# Notebook: a nanobody against a TetR-like C-terminal domain

The target is the tetracyclin repressor-like C-terminal domain-containing protein from Streptomycetaceae.

Target sequence: MGYPFQSADRSRTLWDPALSVGQTYVALARKVGEQYGLPTGLTENERLGGSDVDLTVFQQFTQGVYDRYCSTNNFVLHGLLRGLLLTSIVILEKGGGSVARNHQWEGGLLDDLDAYVRAMWTD

Starting nanobody, with residues numbered sequentially along each chain as shown: QVQLVESGGGLAQAGGSLRLSCAASGRTSNILYMAWFRQPPGKEREFVAAGEWSGDRTYYADSVKGRFTISRDNAKNTVYLQMNSLKPEDTAVYYCAAIVLDLRSGGNWDTYWGQGTQVTVSS

Folding the sequences together gives this model.
């Protein structure tokens, strides 16, 4: 049983995790978004299940989380944000977007990106 | 609370090699990463390489990948930067940095800097 993330026009599935994984991601994204005043761009689809992704809003959400990850010097906050951020980047890139990467040191953030791409791969 | 002493800078010909050393002393148990930065003439300081103090992950700027290697000797509390295939563009003051966890701050880190060592690469 899955929890598909689909582009808003439903032309592409961006990520299709197990139900509990997708629900956990949405809950975390929503709470972090509330904490930082960032709309997520994720709308649960009651009829079809999963979430529709407004890629314009989700781009801004993902960029906002990236900027906060890179601007804090708190080791624990880095760990709390890292998984959410990497997952969000993969979803965004599958939708054709990317974060603007203007920080010279990202704490090794993107070394794990290939592992996330492989774990999240959808055709 | 961490002191850093760099050595190994000097003159090299293009295509040559140099090895920089950075010895750490003081409260080294809280070091998270050791890193090298450089400041070319008339430019801002830029990231070169970093390695985990207690782990095996290493990170490199794109401009040095495949030419420079960071390594460490735990017994000597020393990190190295092996610089091969040197180019005139590698001319800079090279700084060692330690990213150190501050246990009193609820998980923040601080950065400690060495004094720098000059590397000059002539054509």
């Amino acid at each position: 049983m899955g929890y598909p993330f689909q582009s808003a026009d439903r032309s592409r599935t961006l990520w299709d995790p197990a139900l509990s994984v997708g629900q956990t991601y949405v809950a975390l994204a929503r709470k972090v978004g509330e904490q930082y005043g960032l709309p997520t761009g994720l709308t649960e689809n009651e009829r079809l299940g999963g979430s529709d992704v407004d890629l314009t809003v989700f781009q801004q959400f993902t960029q906002g989380v990236y900027d906060r990850y890179c601007s804090t010097n708190n080791f624990v906050l880095h760990g709390l944000l890292r998984g959410l951020l990497l997952t969000s980047i993969v979803i965004l890139e599958k939708g054709g977007g990317s974060v603007a990467r203007n920080h010279q040191w990202e704490g090794g953030l993107l070394d794990d990106l290939d592992a996330y791409v492989r774990a999240m791969w959808t055709d | 609370q961490v002191q850093l002493v760099e050595s190994g800078g000097g003159l090299a010909q293009a295509g040559g090699s140099l090895r920089l050393s950075c010895a750490a002393s003081g409260r080294t148990s809280n070091i998270l990463y050791m890193a090298w930065f450089r400041q070319p003439p008339g430019k801002e300081r830029e990231f070169v390489a970093a390695g985990e103090w207690s782990g095996d992950r290493t990170y490199y700027a794109d401009s040095v990948k495949g030419r420079f290697t960071i390594s460490r000797d735990n017994a000597k509390n020393t990190v190295y930067l092996q610089m091969n295939s040197l180019k005139p563009e590698d001319t800079a003051v090279y700084y060692c940095a330690a990213i150190v966890l501050d246990l009193r701050s609820g998980g923040n880190w601080d950065t400690y800097w060495g004094q720098g060592t000059q590397v000059t690469v002539s054509s």

Both the structures and the outcomes below are computed, not measured in an experiment.

## Positions R57 and W109

The first mutant carries a single swap in CDR2, R57->N, and it is predicted to bind worse than the starting design. Neither version settles into a dependable modelled pose, so no contact can be read before or after. What certainly changes is charge: arginine is positive and long, asparagine neutral and short. Loss of that charge may be the reason. R57 stays.

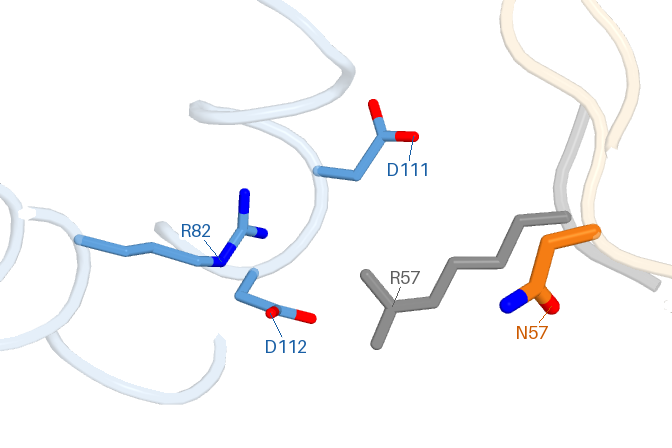
The R57->N swap, with the old side chain in gray, the new one in orange and the target's R82, D111 and D112 in blue. Dashes in these pictures mark polar contacts in a single prediction; the text goes by what most predictions agree on, which may be fewer bonds.

The next mutant moves to CDR3 with W109->N. Predicted affinity falls again, and the starting design remains the best design so far. The model still gives no trustworthy contacts on either side of the change. Asparagine is much smaller than tryptophan and polar rather than aromatic, so a loss of greasy surface is a plausible cause, though not one the model can show.

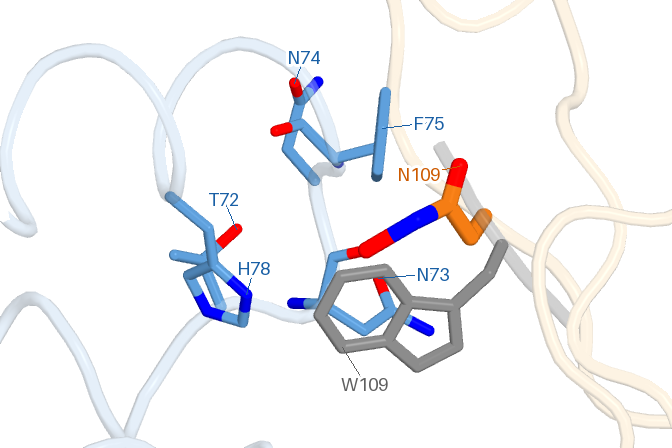
The W109->N swap near the target's N73, N74, F75 and H78.

Back at the CDR2 position, R57->W tries a large aromatic side chain. This mutant, too, is expected to reduce affinity and is set aside. Its pose is as uncertain as that of its parent. Asparagine and tryptophan differ greatly in size, but both lack arginine's positive charge, which fits the idea that charge matters here.

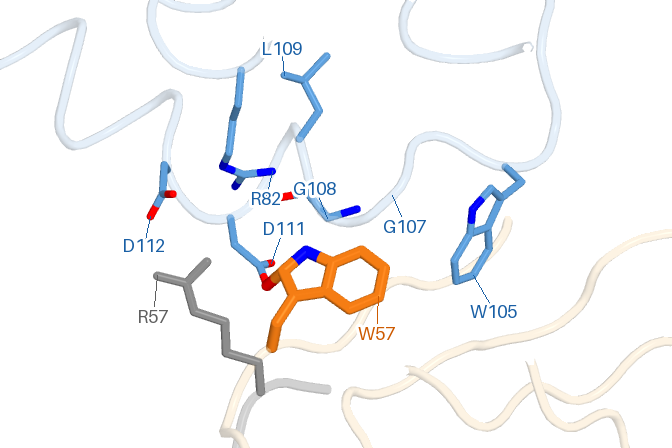
The R57->W swap, drawn with target residues including R82, W105, D111 and D112.

Two swaps come together in the next mutant: Y33->L in CDR1 and W109->F in CDR3. The pair is predicted to destabilize the complex, and neither is kept. No reliable contacts exist to compare. Both positions lose something, since leucine is not aromatic and phenylalanine is smaller than tryptophan, but the result cannot be assigned to one of them.

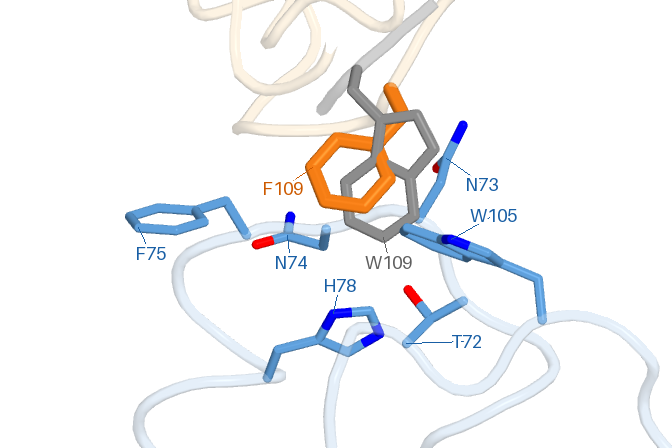
The W109->F swap, with the target's N73, N74, F75, H78 and W105 among the residues drawn.

## CDR2 and both ends of CDR3

T58->P in CDR2 is paired with G106->D in CDR3. Predicted affinity is about unchanged, so the best design so far stays as it was. Some contacts can now be read in the mutant: P58 makes only a glancing touch on the target's D111, and the backbone of D106 hydrogen-bonds to the target's N74. That second bond does not use the new acidic side chain, which may be why the added charge brings no visible benefit.

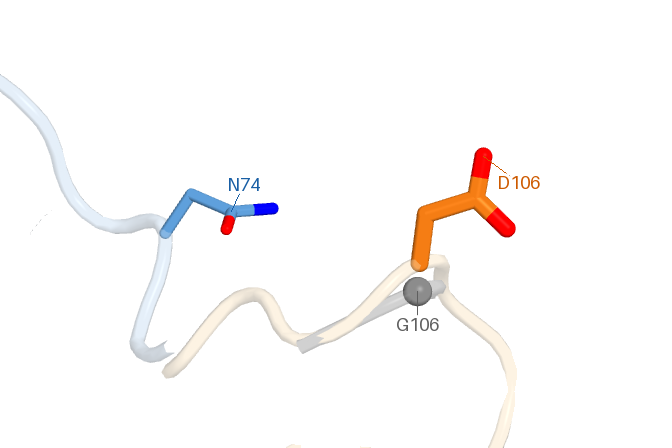
The G106->D swap beside the target's N74.

A50->F puts a bulky aromatic ring in place of a small CDR2 side chain. The mutant is predicted to bind worse, and A50 is retained. No dependable pose exists before or after the swap, so the contacts offer no explanation; the added bulk may simply be hard to accommodate.

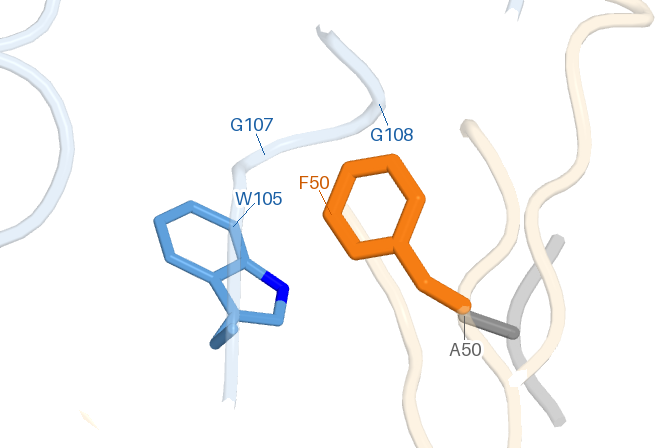
The A50->F swap, drawn with the target's W105, G107 and G108.

The next mutant joins two tryptophans, Y59->W in CDR2 and A97->W at the start of CDR3. It is predicted to bind better than the starting design and becomes the best design so far. Where the parent had no reliable pose, W59 now lies against the target's G108 and hydrogen-bonds to its D111, while W97 rests on the target's W105. Added aromatic surface is a likely reason, but the two swaps were not tested apart, so neither earns the credit alone.

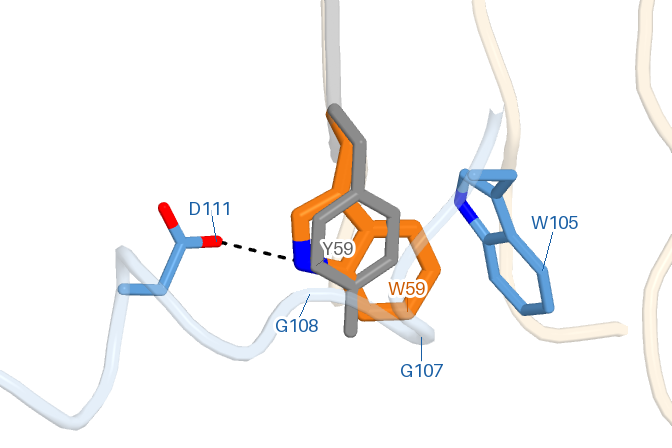
The Y59->W swap with the target's W105, G107, G108 and D111.

## CDR1 and its partners in CDR2 and CDR3

Building on the two tryptophans, a mutant combines L32->F in CDR1 with R57->K in CDR2. It is predicted to bind far worse, and both swaps are dropped. Beforehand, L32 sits against the target's F75, and R57 forms a salt bridge with the target's D112 despite having the like-charged R82 nearby. Afterwards, neither contact can be placed with confidence. Lysine keeps the positive charge, so charge alone does not account for the drop, and the pair leaves the blame unassigned.

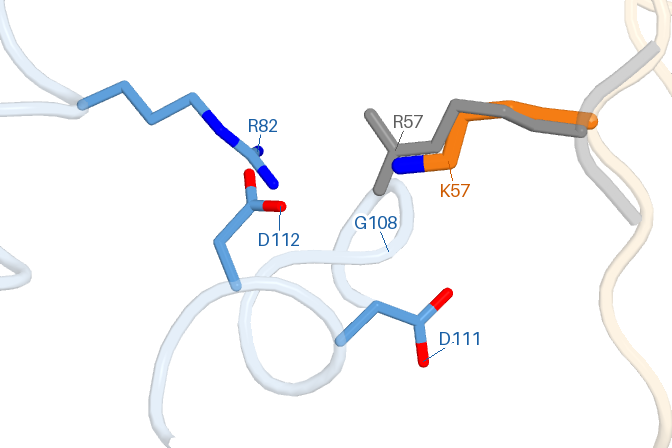
The R57->K swap near the target's R82, G108, D111 and D112.

W97->G and W109->D are then made together in CDR3. This mutant is also predicted to be far worse, and both tryptophans stay. In the best design so far, W97 covers the target's W105, while W109 nestles among N73, N74, F75 and H78 of the target and its backbone hydrogen-bonds to N73. The swaps leave no dependable pose. Losing two large aromatic side chains at once is a reasonable explanation, with their shares unknown.

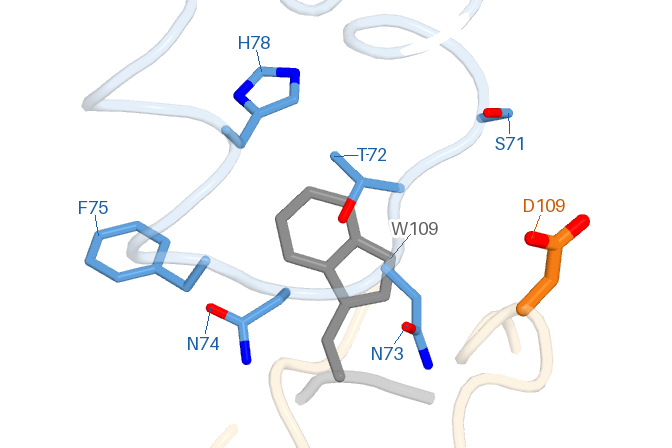
The W109->D swap laid onto the earlier design's pose, with the target's N73, N74, F75 and H78 among the residues drawn.

L32->F now appears by itself. The complex is predicted to be destabilized, and L32 remains in place. The leucine's contact with the target's F75 is no longer seen in a reliable pose. An aromatic ring beside F75 would be reasonable chemistry, so side-chain type does not explain this result; the larger ring may fit poorly in these surroundings.

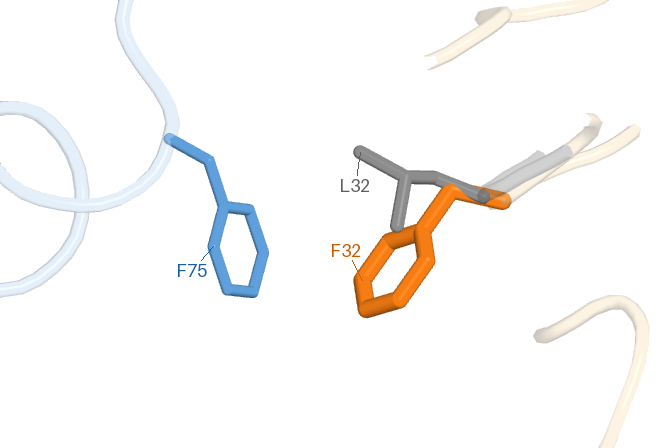
The L32->F swap beside the target's F75.

Two other CDR1 swaps follow, Y33->K and A35->G. Together they are expected to enhance affinity, and both are carried forward. The contacts do not explain why. Y33 had rested on the target's W105, whereas K33 only grazes W105 and G107; position 35 has no steady target contact in either version, and the binder's I99 loses its own contact with W105. The gain belongs to the pair, with no clear cause.

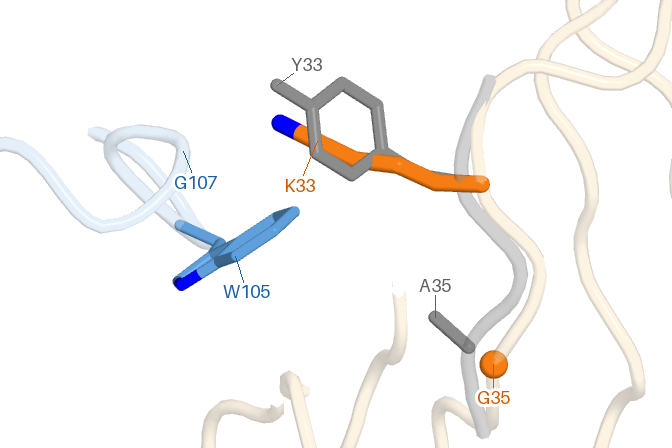
The Y33->K and A35->G swaps with the target's W105 and G107.

W59->N in CDR2 and W109->N in CDR3 make up the next mutant. Its predicted affinity falls sharply, and the best design so far keeps both tryptophans. W59 had been touching the target's W105, G108 and D111, and W109 had been holding the N73, N74, F75 and H78 region; with asparagine at both places, the confident pose is gone. The loss of aromatic surface fits this result, but the pair does not show which position costs more.

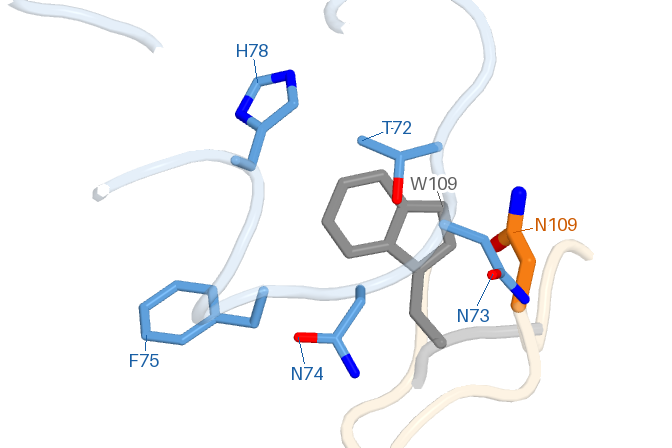
The W109->N swap laid onto the earlier design's pose, with the target's N73, N74, F75 and H78 among the residues drawn.

L32->F returns, this time with I99->A in CDR3 and on a design that already has K33 and G35. The mutant is predicted to bind better, and both swaps are kept. F32 now sits firmly against the target's F75, which L32 had only brushed. The side chain of K33 gains a hydrogen bond to the backbone of the target's G107, and L101 also meets F75. Against this, N108 loses its contact with the target's N73, and W109 loses one backbone hydrogen bond there. Position 99 has no steady target contact in either form. The smaller alanine may leave room for the phenylalanine, but I99->A was never tried alone.

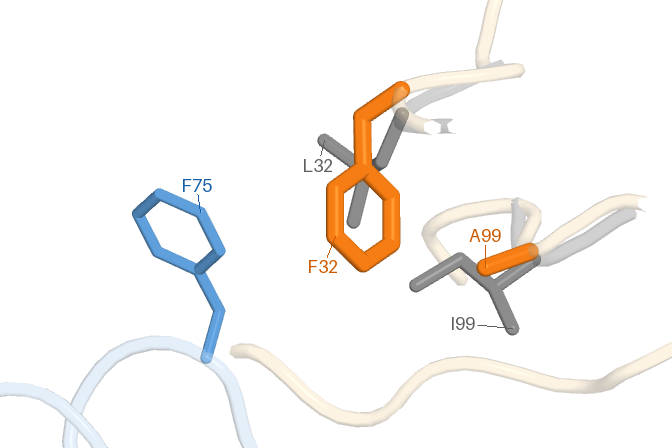
The L32->F and I99->A swaps with the target's F75.

## The second half of CDR3

T111->D is a single swap near the end of CDR3. It is predicted to stabilize the complex and gives a new best design so far. T111 had no steady contact with the target, while D111 hydrogen-bonds to the target's N73. The binder's R45 also gains a hydrogen bond to the target's Q104, and the backbone of W109 recovers its bond to N73. Since aspartate can pair with a polar asparagine, the new bond is a sensible reason for the gain.

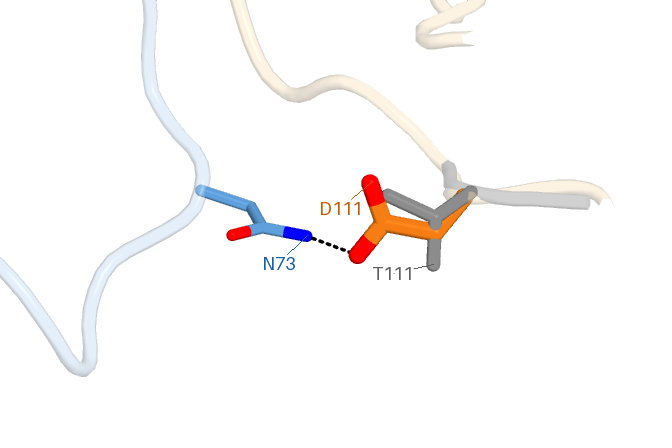
The T111->D swap beside the target's N73.

N108->I replaces a polar CDR3 side chain with a greasy one. Predicted affinity falls, so N108 stays. The asparagine had a hydrogen bond to the target's N74; the isoleucine lies against N73 and N74 instead, and the backbone bond from the binder's G106 to N74 disappears. Greasy contact seems a poor substitute for hydrogen bonding beside two polar asparagines.

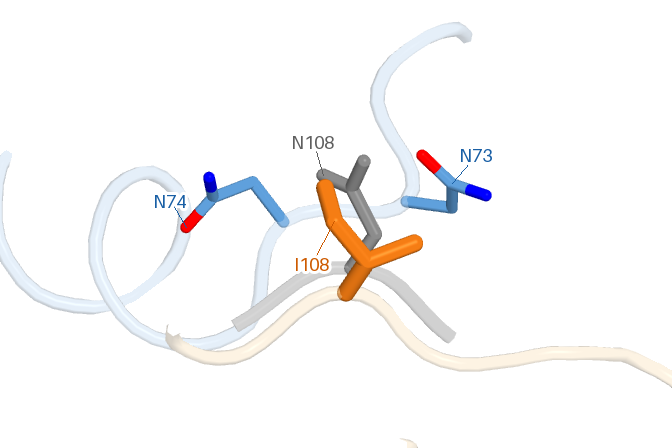
The N108->I swap with the target's N73 and N74.

The overall best is therefore the T111->D mutant, which also carries Y59->W, A97->W, Y33->K, A35->G, L32->F and I99->A. It is predicted to bind far better than the starting design, in a confident modelled pose.

Final nanobody sequence: QVQLVESGGGLAQAGGSLRLSCAASGRTSNIFKMGWFRQPPGKEREFVAAGEWSGDRTWYADSVKGRFTISRDNAKNTVYLQMNSLKPEDTAVYYCWAAVLDLRSGGNWDDYWGQGTQVTVSS

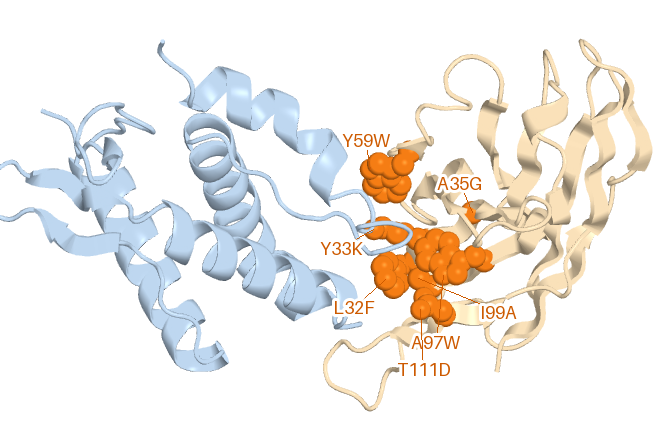
The whole final complex, with the target in pale blue, the binder in pale orange and the side chains that differ from the start as orange spheres.

## What this target wants from a binder

The predictions favor aromatic side chains around the target's W105. W59 and W97 meet it from CDR2 and CDR3, and the binder's F37 and F47 add framework contacts. The two tryptophans arrived together, so their separate worth is unknown. A50 also touches W105, and there a small side chain is favored over phenylalanine.

At the target's N73 to H78 stretch, the predictions favor tryptophan at position 109. Asparagine there is predicted to be worse even as a single swap; phenylalanine and aspartate failed only in company. Around it, polar groups suit the target's two asparagines: D111 bonds to N73 and N108 to N74, and a greasy residue at 108 is best avoided.

Position 57 favors arginine, which forms a salt bridge with the target's D112. Neutral replacements are predicted to be worse, while lysine was tried only alongside another swap, so its own effect stays open.

Position 32 depends on its surroundings. Phenylalanine against the target's F75 is favored in the final design, with A99, K33 and G35 present, yet it was predicted to be harmful in an earlier one. K33 ends with a hydrogen bond to the backbone of the target's G107, though its benefit was never separated from that of G35. A swap rejected in one design may therefore merit another trial once its neighbors have changed.